Interviewer: The target's very last residue, an alanine, is part of the site this antibody Fv addresses. The target is an HPt domain-containing protein from Colwelliaceae.

Its sequence: MDFLDDTLIEQYLDVLGFDVFLQTVALYVEQSSIYLQQLDQAIEQQDYAMWQESCHILKSASGNTGLKQVFSKAGELEYSTQEFTKLAQGLAELKQLNKVSIERIQKRLA

The starting Fv: VH: QVQLQQSGTELVMPGASVKMSCKASGYNFKYSRMHWVKQRPGQGLEWIGSIYIVRLKISHNEKFKGKATLTVDESSSTAYMQLSSLTSEDSAVYFCSRGVGGDGIMDYWGQGTSVTVSS VL: DIVLTQSPAILSVSPGERVSFSCRASQNINDELHWYQQRTNESPRLIIKYATELLSGIPSRFSGSGSGTDFTLSINSVESEDIADYYCQQTFSDSVTFGGGTKLELK

Computed backbone of the complex, before any changes:
């Protein structure tokens, strides 16, 4: 699975234009940091509701930015019933996918 | 489907210039990069340069500064490369290729334009 | 410029054998190393991007590995259609470079 949804990104560029889409990416970078931190807190507090809500928001944000790997992983984690020790492993993977995805899309647009 | 259609074979005199074209279809030309690559007979690939069309940002291999001039006509989805002051060292096949998924990755290639500089 | 050194220049193998192509960068290029296949009288074809990511439609016998300065392309069971020249390419710098290529032959 590719990191970027090239078809979706081209559609957004056509509809919104370059500058507006660049602002969307900048907003995603800021928001993804916040929601990943909230997932850390959900593990610390053993709070499945907070976990599901933060995954849902990150899934939606990544999907609207064309980040396929983050979208898929966040969706996988959203309704998981695994214990939080397993979810912590999933979160570490999600953080790495997000880091790479941001690097890729920023370079695409540079 | 993505296609890059290049202009035909050129037989040219030393010292002259040649301008070749690469017409793109099947994708959004504006939000992509176009690369040019040289391949002499029986030899490897040599990057000439690229243009990021929406930004008109040109990057050149230093070796080809002053030799190759890269331009685009967005309205016809066509990229151009002009080679100047031709010598026998310029005899080669010249490819255009599309950048996708990251800066400089070349996922679709034209068929090549053969240039022969006569002696 | 970032120099990419491919070795060996020629690989001669029997059908069904495993082969490996080496590409070494003159400096760290992270994972920004890509592999191309060029059959005789054809345009190059992208087969692997970002060192390890196989393109759609490329047979699973192809794989890539490595990061930093040392990169490898592998074919785990060579077929006659794999006879081609193979090039690595870096995109870490705005000045893109290719390796010198490795020719794959069948015995």
């Amino acid at each position: 699975m590719d990191f970027l949804d090239d078809t979706l990104i081209e559609q957004y560029l056509d509809v919104l234009g370059f500058d507006v889409f660049l602002q969307t990416v900048a907003l995603y970078v800021e928001q993804s940091s916040i929601y990943l931190q909230q997932l850390d807190q959900a593990i610390e507090q053993q709070d499945y509701a907070m976990w599901q809500e933060s995954c849902h928001i990150l899934k939606s944000a990544s999907g609207n930015t064309g980040l396929k790997q983050v979208f898929s992983k966040a969706g996988e984690l959203e309704y998981s019933t695994q214990e939080f020790t397993k979810l912590a492993q999933g979160l570490a993977e999600l953080k790495q996918l997000n880091k790479v995805s941001i690097e890729r899309i920023q370079k695409r647009l540079a | 489907q993505v296609q890059l259609q290049q202009s035909g074979t050129e037989l040219v005199m030393p010292g002259a210039s040649v301008k070749m074209s690469c017409k793109a279809s099947g994708y959004n030309f504006k939000y992509s990069r176009m690369h040019w690559v040289k391949q002499r007979p029986g030899q490897g690939l040599e990057w000439i340069g690229s243009i990021y069309i929406v930004r008109l940002k040109i990057s050149h291999n230093e070796k080809f500064k002053g030799k190759a001039t890269l331009t685009v006509d967005e309205s016809s989805s066509t990229a151009y490369m002009q080679l100047s002051s031709l010598t026998s060292e310029d005899s080669a096949v010249y490819f255009c290729s599309r950048g996708v998924g990251g800066d400089g990755i070349m996922d679709y290639w034209g068929q090549g334009t053969s240039v022969t500089v006569s002696s | 410029d970032i120099v990419l050194t491919q070795s060996p220049a020629i690989l001669s193998v029997s059908p069904g054998e495993r082969v490996s192509f080496s590409c070494r960068a003159s400096q760290n290029i992270n994972d920004e190393l890509h592999w191309y296949q060029q059959r005789t009288n054809e345009s190059p074809r992208l087969i692997i991007k970002y060192a390890t990511e196989l393109l759609s439609g490329i047979p699973s016998r192809f794989s890539g590995s490595g990061s930093g300065t040392d990169f490898t392309l592998s074919i785990n069971s060579v077929e006659s259609e794999d006879i081609a020249d193979y090039y690595c390419q870096q995109t870490f710098s705005d000045s893109v470079t290719f390796g010198g290529g490795t020719k794959l032959e069948l015995k």

How do they meet?

Designer: All structures and binding changes here come from computer prediction, with no laboratory measurement. Numbering is sequential along each chain; antibody residues are marked heavy or light, and unmarked ones are the target's. Heavy Y31 and heavy V54 cover a hydrophobic patch formed by L13 and F18, while other heavy side chains hydrogen-bond to the C-terminal backbone. Acidic light residues pair with R104 and K107.

Interviewer: What does the first step, heavy V54W + light E53Q, do?

Designer: Computed binding goes down. The tryptophan rests on F18 as the valine does, but heavy Y31 loses its contact there. In CDR-L2, glutamine removes a like charge near D2 but sacrifices the salt bridge to R104. Either substitution could be responsible.

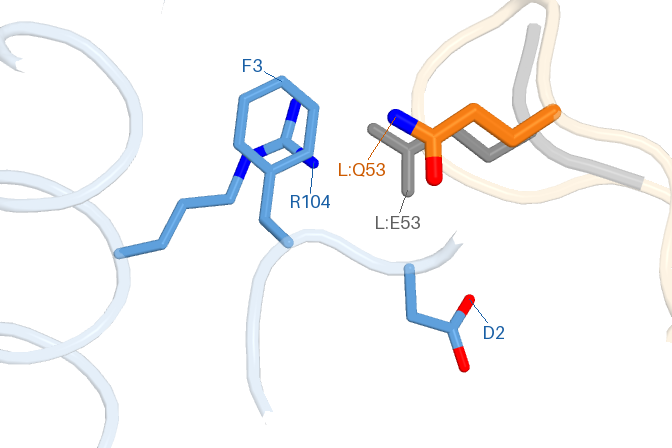
Light E53Q is shown with D2, F3 and R104, with the old side chain gray, the new one orange and target residues blue. Here and below, any dashes link polar atoms that lie close in one sampled model; some don't hold up in repeat predictions, and the text doesn't count them.

Interviewer: And heavy Y52K + heavy D103Q + light E32D?

Designer: That ranks far lower. No reliable pose emerges, so I can only say what is at stake. Heavy Y52 hydrogen-bonds to the R108 backbone and lies against L109 and A110, heavy D103 touches K107, and light E32 forms a salt bridge with that lysine.

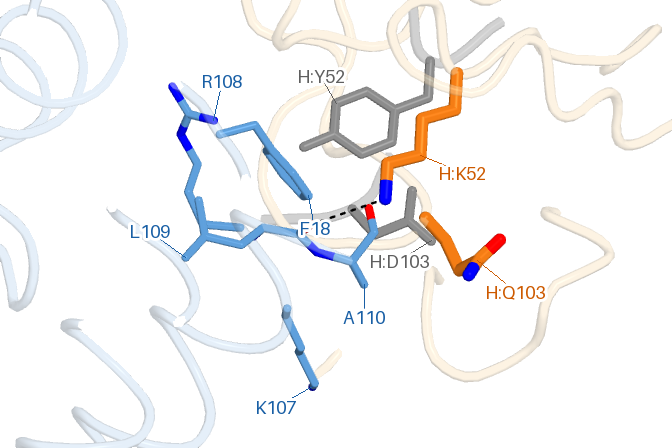
Heavy Y52K + heavy D103Q appear with F18, K107, R108, L109 and A110.

Interviewer: How about heavy R55Y + light Y50N?

Designer: The calculation strongly disfavors it and cannot place the complex with confidence. At the start, heavy R55 bonds to the A110 backbone and light Y50 leans on R104. Both chains change at a contact, so the blame cannot be divided.

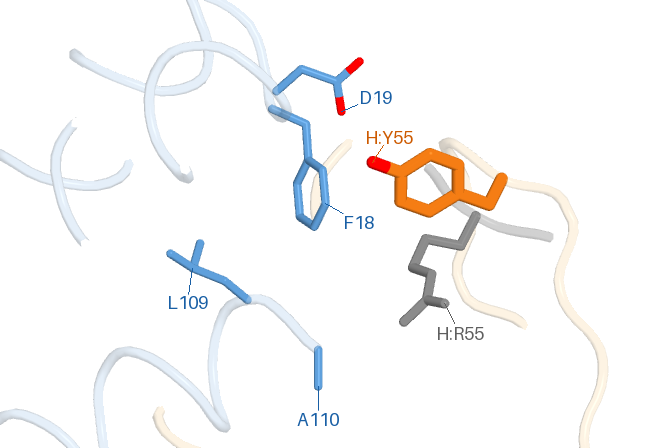
Heavy R55Y is drawn with F18, D19, L109 and A110.

Interviewer: What happens with heavy Y31M?

Designer: It is expected to be a weaker binder, so the starting design remains the current lead. This CDR-H1 tyrosine spans L13 and F18 and bonds to the L13 backbone. Methionine keeps only the packing against L13, and heavy N28 loses its hydrogen bond to D14. A flat ring probably covers this patch better than a flexible chain.

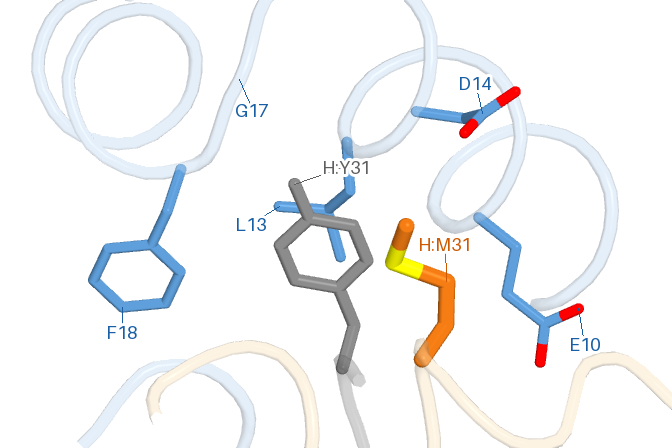
Heavy Y31M is shown with E10, L13, D14, G17 and F18.

Interviewer: And heavy R33Q, in the same loop?

Designer: Computed binding goes up, making this the current lead. Glutamine gives up the arginine's bond to the A110 backbone and finds no lasting partner. However, heavy R55 gains a bond to the L109 backbone, and heavy D103 a salt bridge to R108. Removing a positive charge may help the antibody settle against this basic stretch.

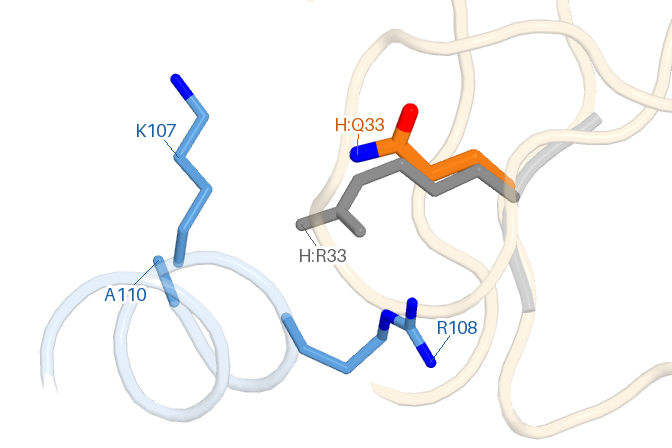
Heavy R33Q appears with K107, R108 and A110.

Interviewer: What about heavy V100T in CDR-H3?

Designer: It is predicted to be tolerated, ranking about level, and is not carried forward. Valine sits against R108, whereas the more polar threonine only grazes it. A new salt bridge between heavy R98 and E10 may compensate.

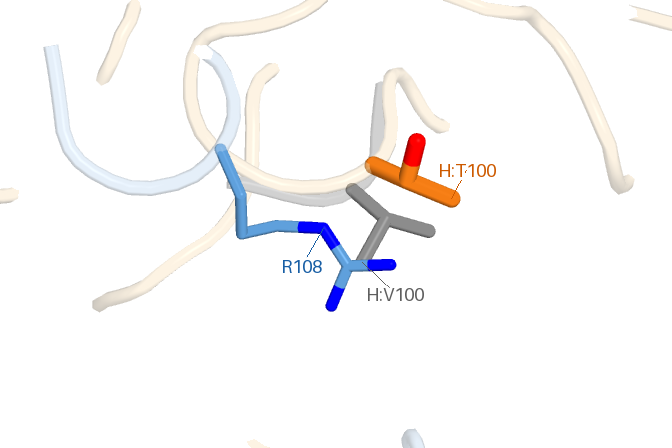
Heavy V100T is drawn with R108.

Interviewer: How does heavy D103Y fare?

Designer: It ranks lower. Tyrosine preserves the packing against K107 but cannot form the salt bridge to R108, and heavy R55 lets go of the L109 backbone. Negative charge seems more useful here than bulk.

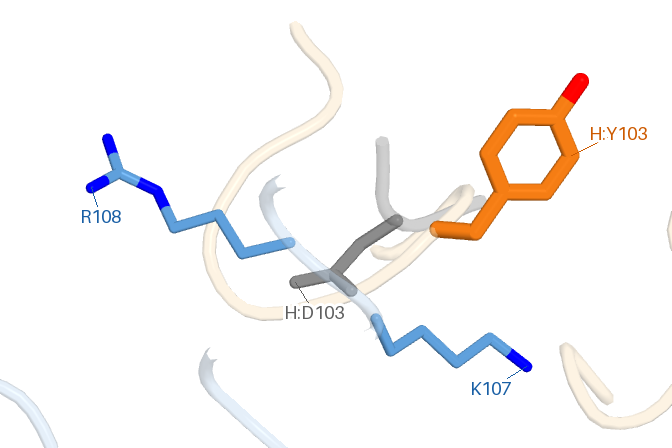
Heavy D103Y is shown with K107 and R108.

Interviewer: And heavy R55K in CDR-H2?

Designer: Computed binding is essentially unchanged, and the current lead keeps its arginine. Lysine still lies against F18 and bonds to the A110 backbone, missing only the bond to L109. Apparently either long, positive side chain can serve.

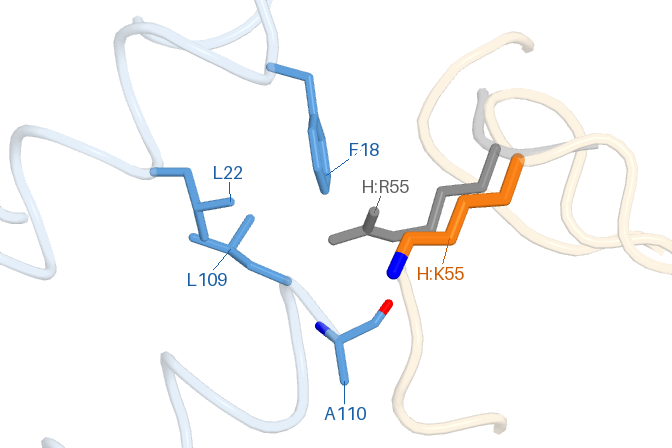
Heavy R55K appears with F18, L22, L109 and A110.

Interviewer: What comes of heavy Y31F + heavy V100L?

Designer: The pair is predicted to be advantageous and joins the current lead. Phenylalanine loses the bond to the L13 backbone yet still covers L13 and F18, suggesting that the ring matters more than the hydroxyl. The longer leucine keeps R108 and also reaches D6. Heavy Y52 loses its bond to the R108 backbone. Neither substitution can be credited separately.

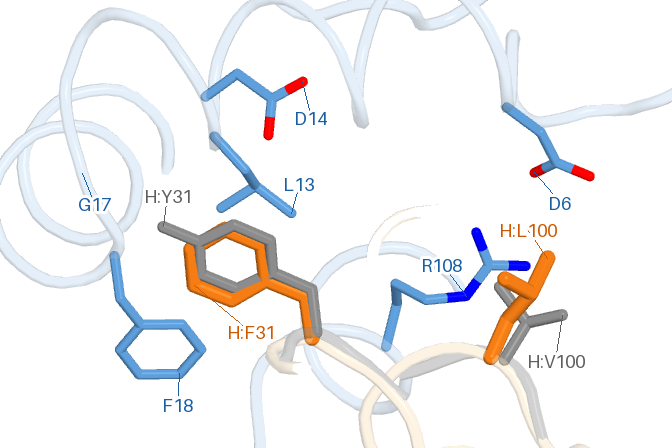
Heavy Y31F + heavy V100L are drawn with D6, L13, D14, G17, F18 and R108.

Interviewer: And heavy N28K + heavy G102D?

Designer: Computed binding goes down sharply, leaving no trustworthy pose. In the current lead, heavy N28 hydrogen-bonds to E10 and D14, and heavy G102 pairs backbone to backbone with R108. Disturbing either arrangement could be costly.

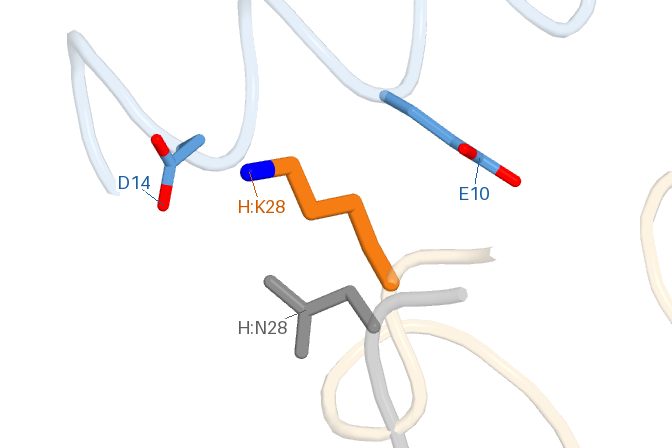
Heavy N28K is shown with E10 and D14.

Interviewer: What does heavy G101F do?

Designer: The calculation disfavors it. Glycine hardly reaches R108, while phenylalanine fits against D6, I9, E10, L13 and R108. Heavy Y52 regains its bond, but the hydrogen bonds from heavy N28 to E10 and heavy R55 to L109 disappear, as does the packing of heavy L100 against R108. The ring may gain its place at its neighbors' expense.

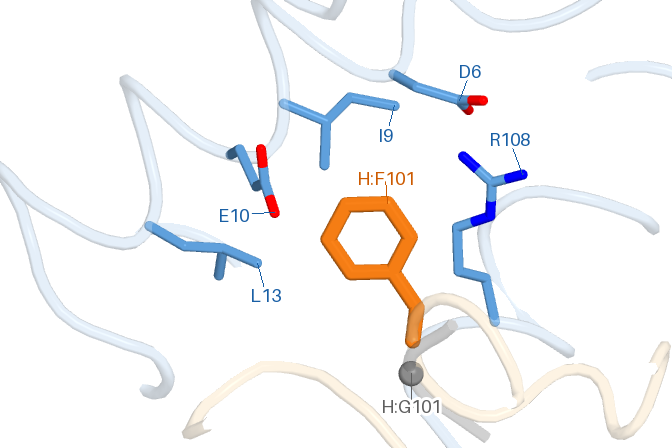
Heavy G101F appears with D6, I9, E10, L13 and R108.

Interviewer: And heavy G101N + light Y50K?

Designer: That is expected to be a much weaker binder, and its pose is too uncertain to read. The glycine has little contact to lose, while the light substitution replaces a ring lying against R104 with a positive charge. Repulsion is plausible, but this step does not isolate it.

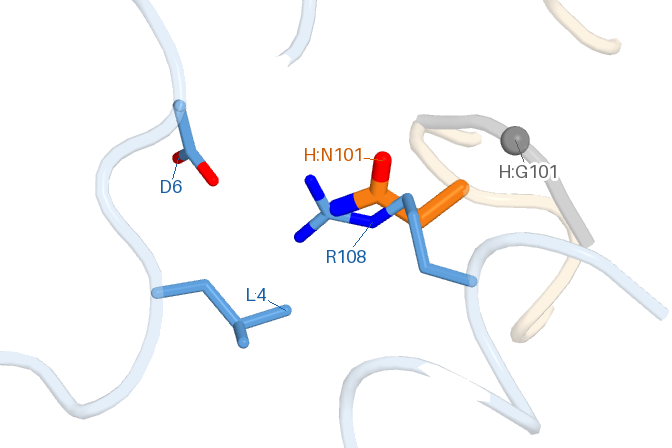
Heavy G101N is shown with L4, D6 and R108, the variant overlaid on the earlier design's pose.

Interviewer: How about heavy G101Q + light D31E + light E32Y?

Designer: It ranks far lower. Glutamine adds hydrogen bonds to E10 and R108, but CDR-L1 loses its salt bridges to R104 and K107. Light E31 sits near the like-charged E103, and light Y32 merely brushes E103 and K107. Heavy N28 also leaves E10. The lost charge pairs are a likely cause, though not a proven one.

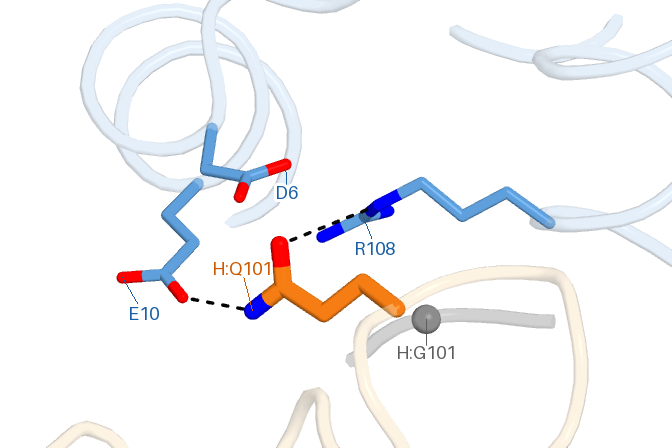
Heavy G101Q is drawn with D6, E10 and R108, the old binder overlaid on the new pose.

Interviewer: What happens with heavy S32Y?

Designer: It is predicted to be damaging, so the current lead stands. Serine has no consistent contact, whereas tyrosine presses against E10 and hydrogen-bonds to it. Despite some gains elsewhere, heavy F31 comes off F18, and heavy L100 off D6 and R108. Those losses may outweigh the new bond.

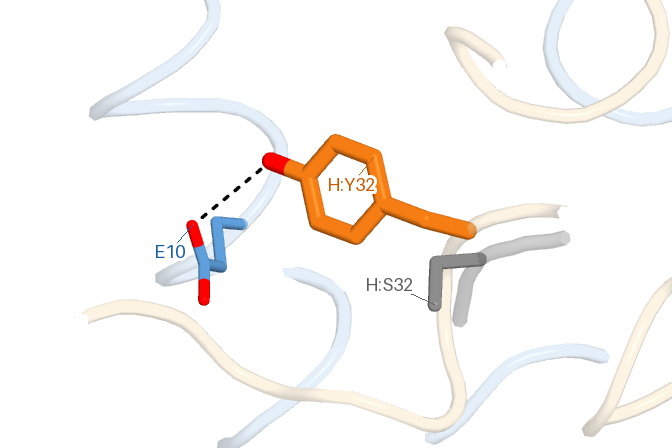
Heavy S32Y appears with E10.

Interviewer: And heavy G102E?

Designer: Computed binding goes down steeply, with no dependable pose. Glycine's backbone bond to R108 may require a close approach or a loop shape that a side chain prevents. That fits the earlier aspartate too, although both replacements are acidic, so charge could also matter.

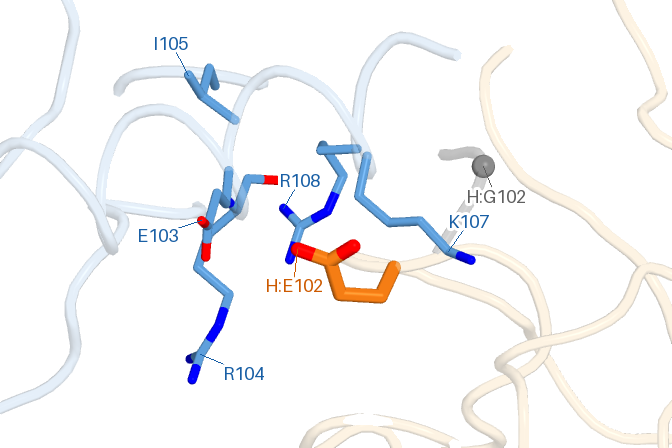
Heavy G102E is shown with E103, R104, I105, K107 and R108, the variant overlaid on the earlier design's pose.

Interviewer: What about heavy S32Y + heavy L56D + heavy G101F?

Designer: The calculation favors it, and it becomes the current lead. Tyrosine again bonds to E10, and phenylalanine spans D6, I9, E10, L13 and R108. This time heavy F31 keeps F18, heavy L100 keeps R108 while losing D6, and heavy R55 keeps L109. Heavy position 56 has no stable contact as either leucine or aspartate. Each aromatic substitution ranks lower alone, and the contacts do not reveal whether their pairing or the aspartate reverses that.

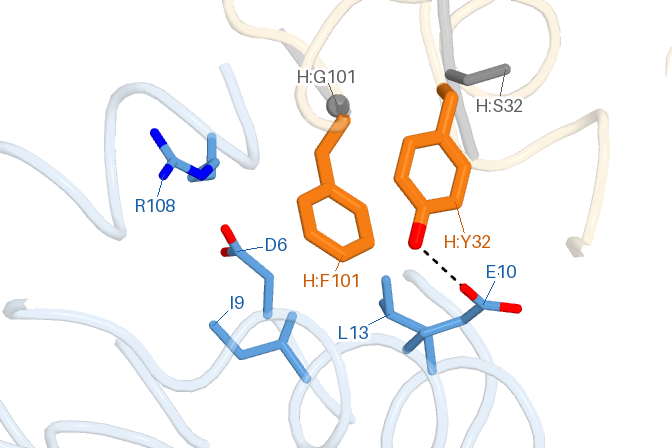
Heavy G101F + heavy S32Y are drawn with D6, I9, E10, L13 and R108.

Interviewer: Which design is best overall?

Designer: This one, carrying heavy Y31F + S32Y + R33Q + L56D + V100L + G101F with the light chain unchanged. It ranks far higher than the start, and its interface is predicted with confidence.

Its sequence: VH: QVQLQQSGTELVMPGASVKMSCKASGYNFKFYQMHWVKQRPGQGLEWIGSIYIVRDKISHNEKFKGKATLTVDESSSTAYMQLSSLTSEDSAVYFCSRGLFGDGIMDYWGQGTSVTVSS VL: DIVLTQSPAILSVSPGERVSFSCRASQNINDELHWYQQRTNESPRLIIKYATELLSGIPSRFSGSGSGTDFTLSINSVESEDIADYYCQQTFSDSVTFGGGTKLELK

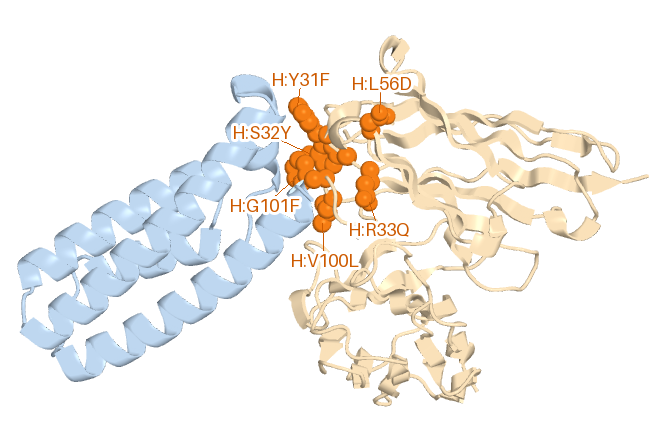
The whole final complex is shown with the target pale blue, the binder pale orange and side chains that differ from the start as orange spheres.

Interviewer: So what does this target want from a binder?

Designer: The predictions favor an aromatic ring at heavy 31 over L13 and F18, a long positive side chain at heavy 55 reaching the C-terminal backbone, and glutamine over arginine at heavy 33. Around R108, the best design has leucine at heavy 100, glycine at heavy 102 and aspartate at heavy 103. Rings at heavy 32 and 101 are favored along the helix bearing E10, but so far only together and alongside heavy D56.

The predictions also support keeping the acids at light 31, 32 and 53 facing R104 and K107, along with heavy N28, heavy Y52 and light Y50, though that evidence comes from combined substitutions. They argue against an acid at heavy 102, and against adding contacts at the cost of those salt bridges or the packing on F18 and R108.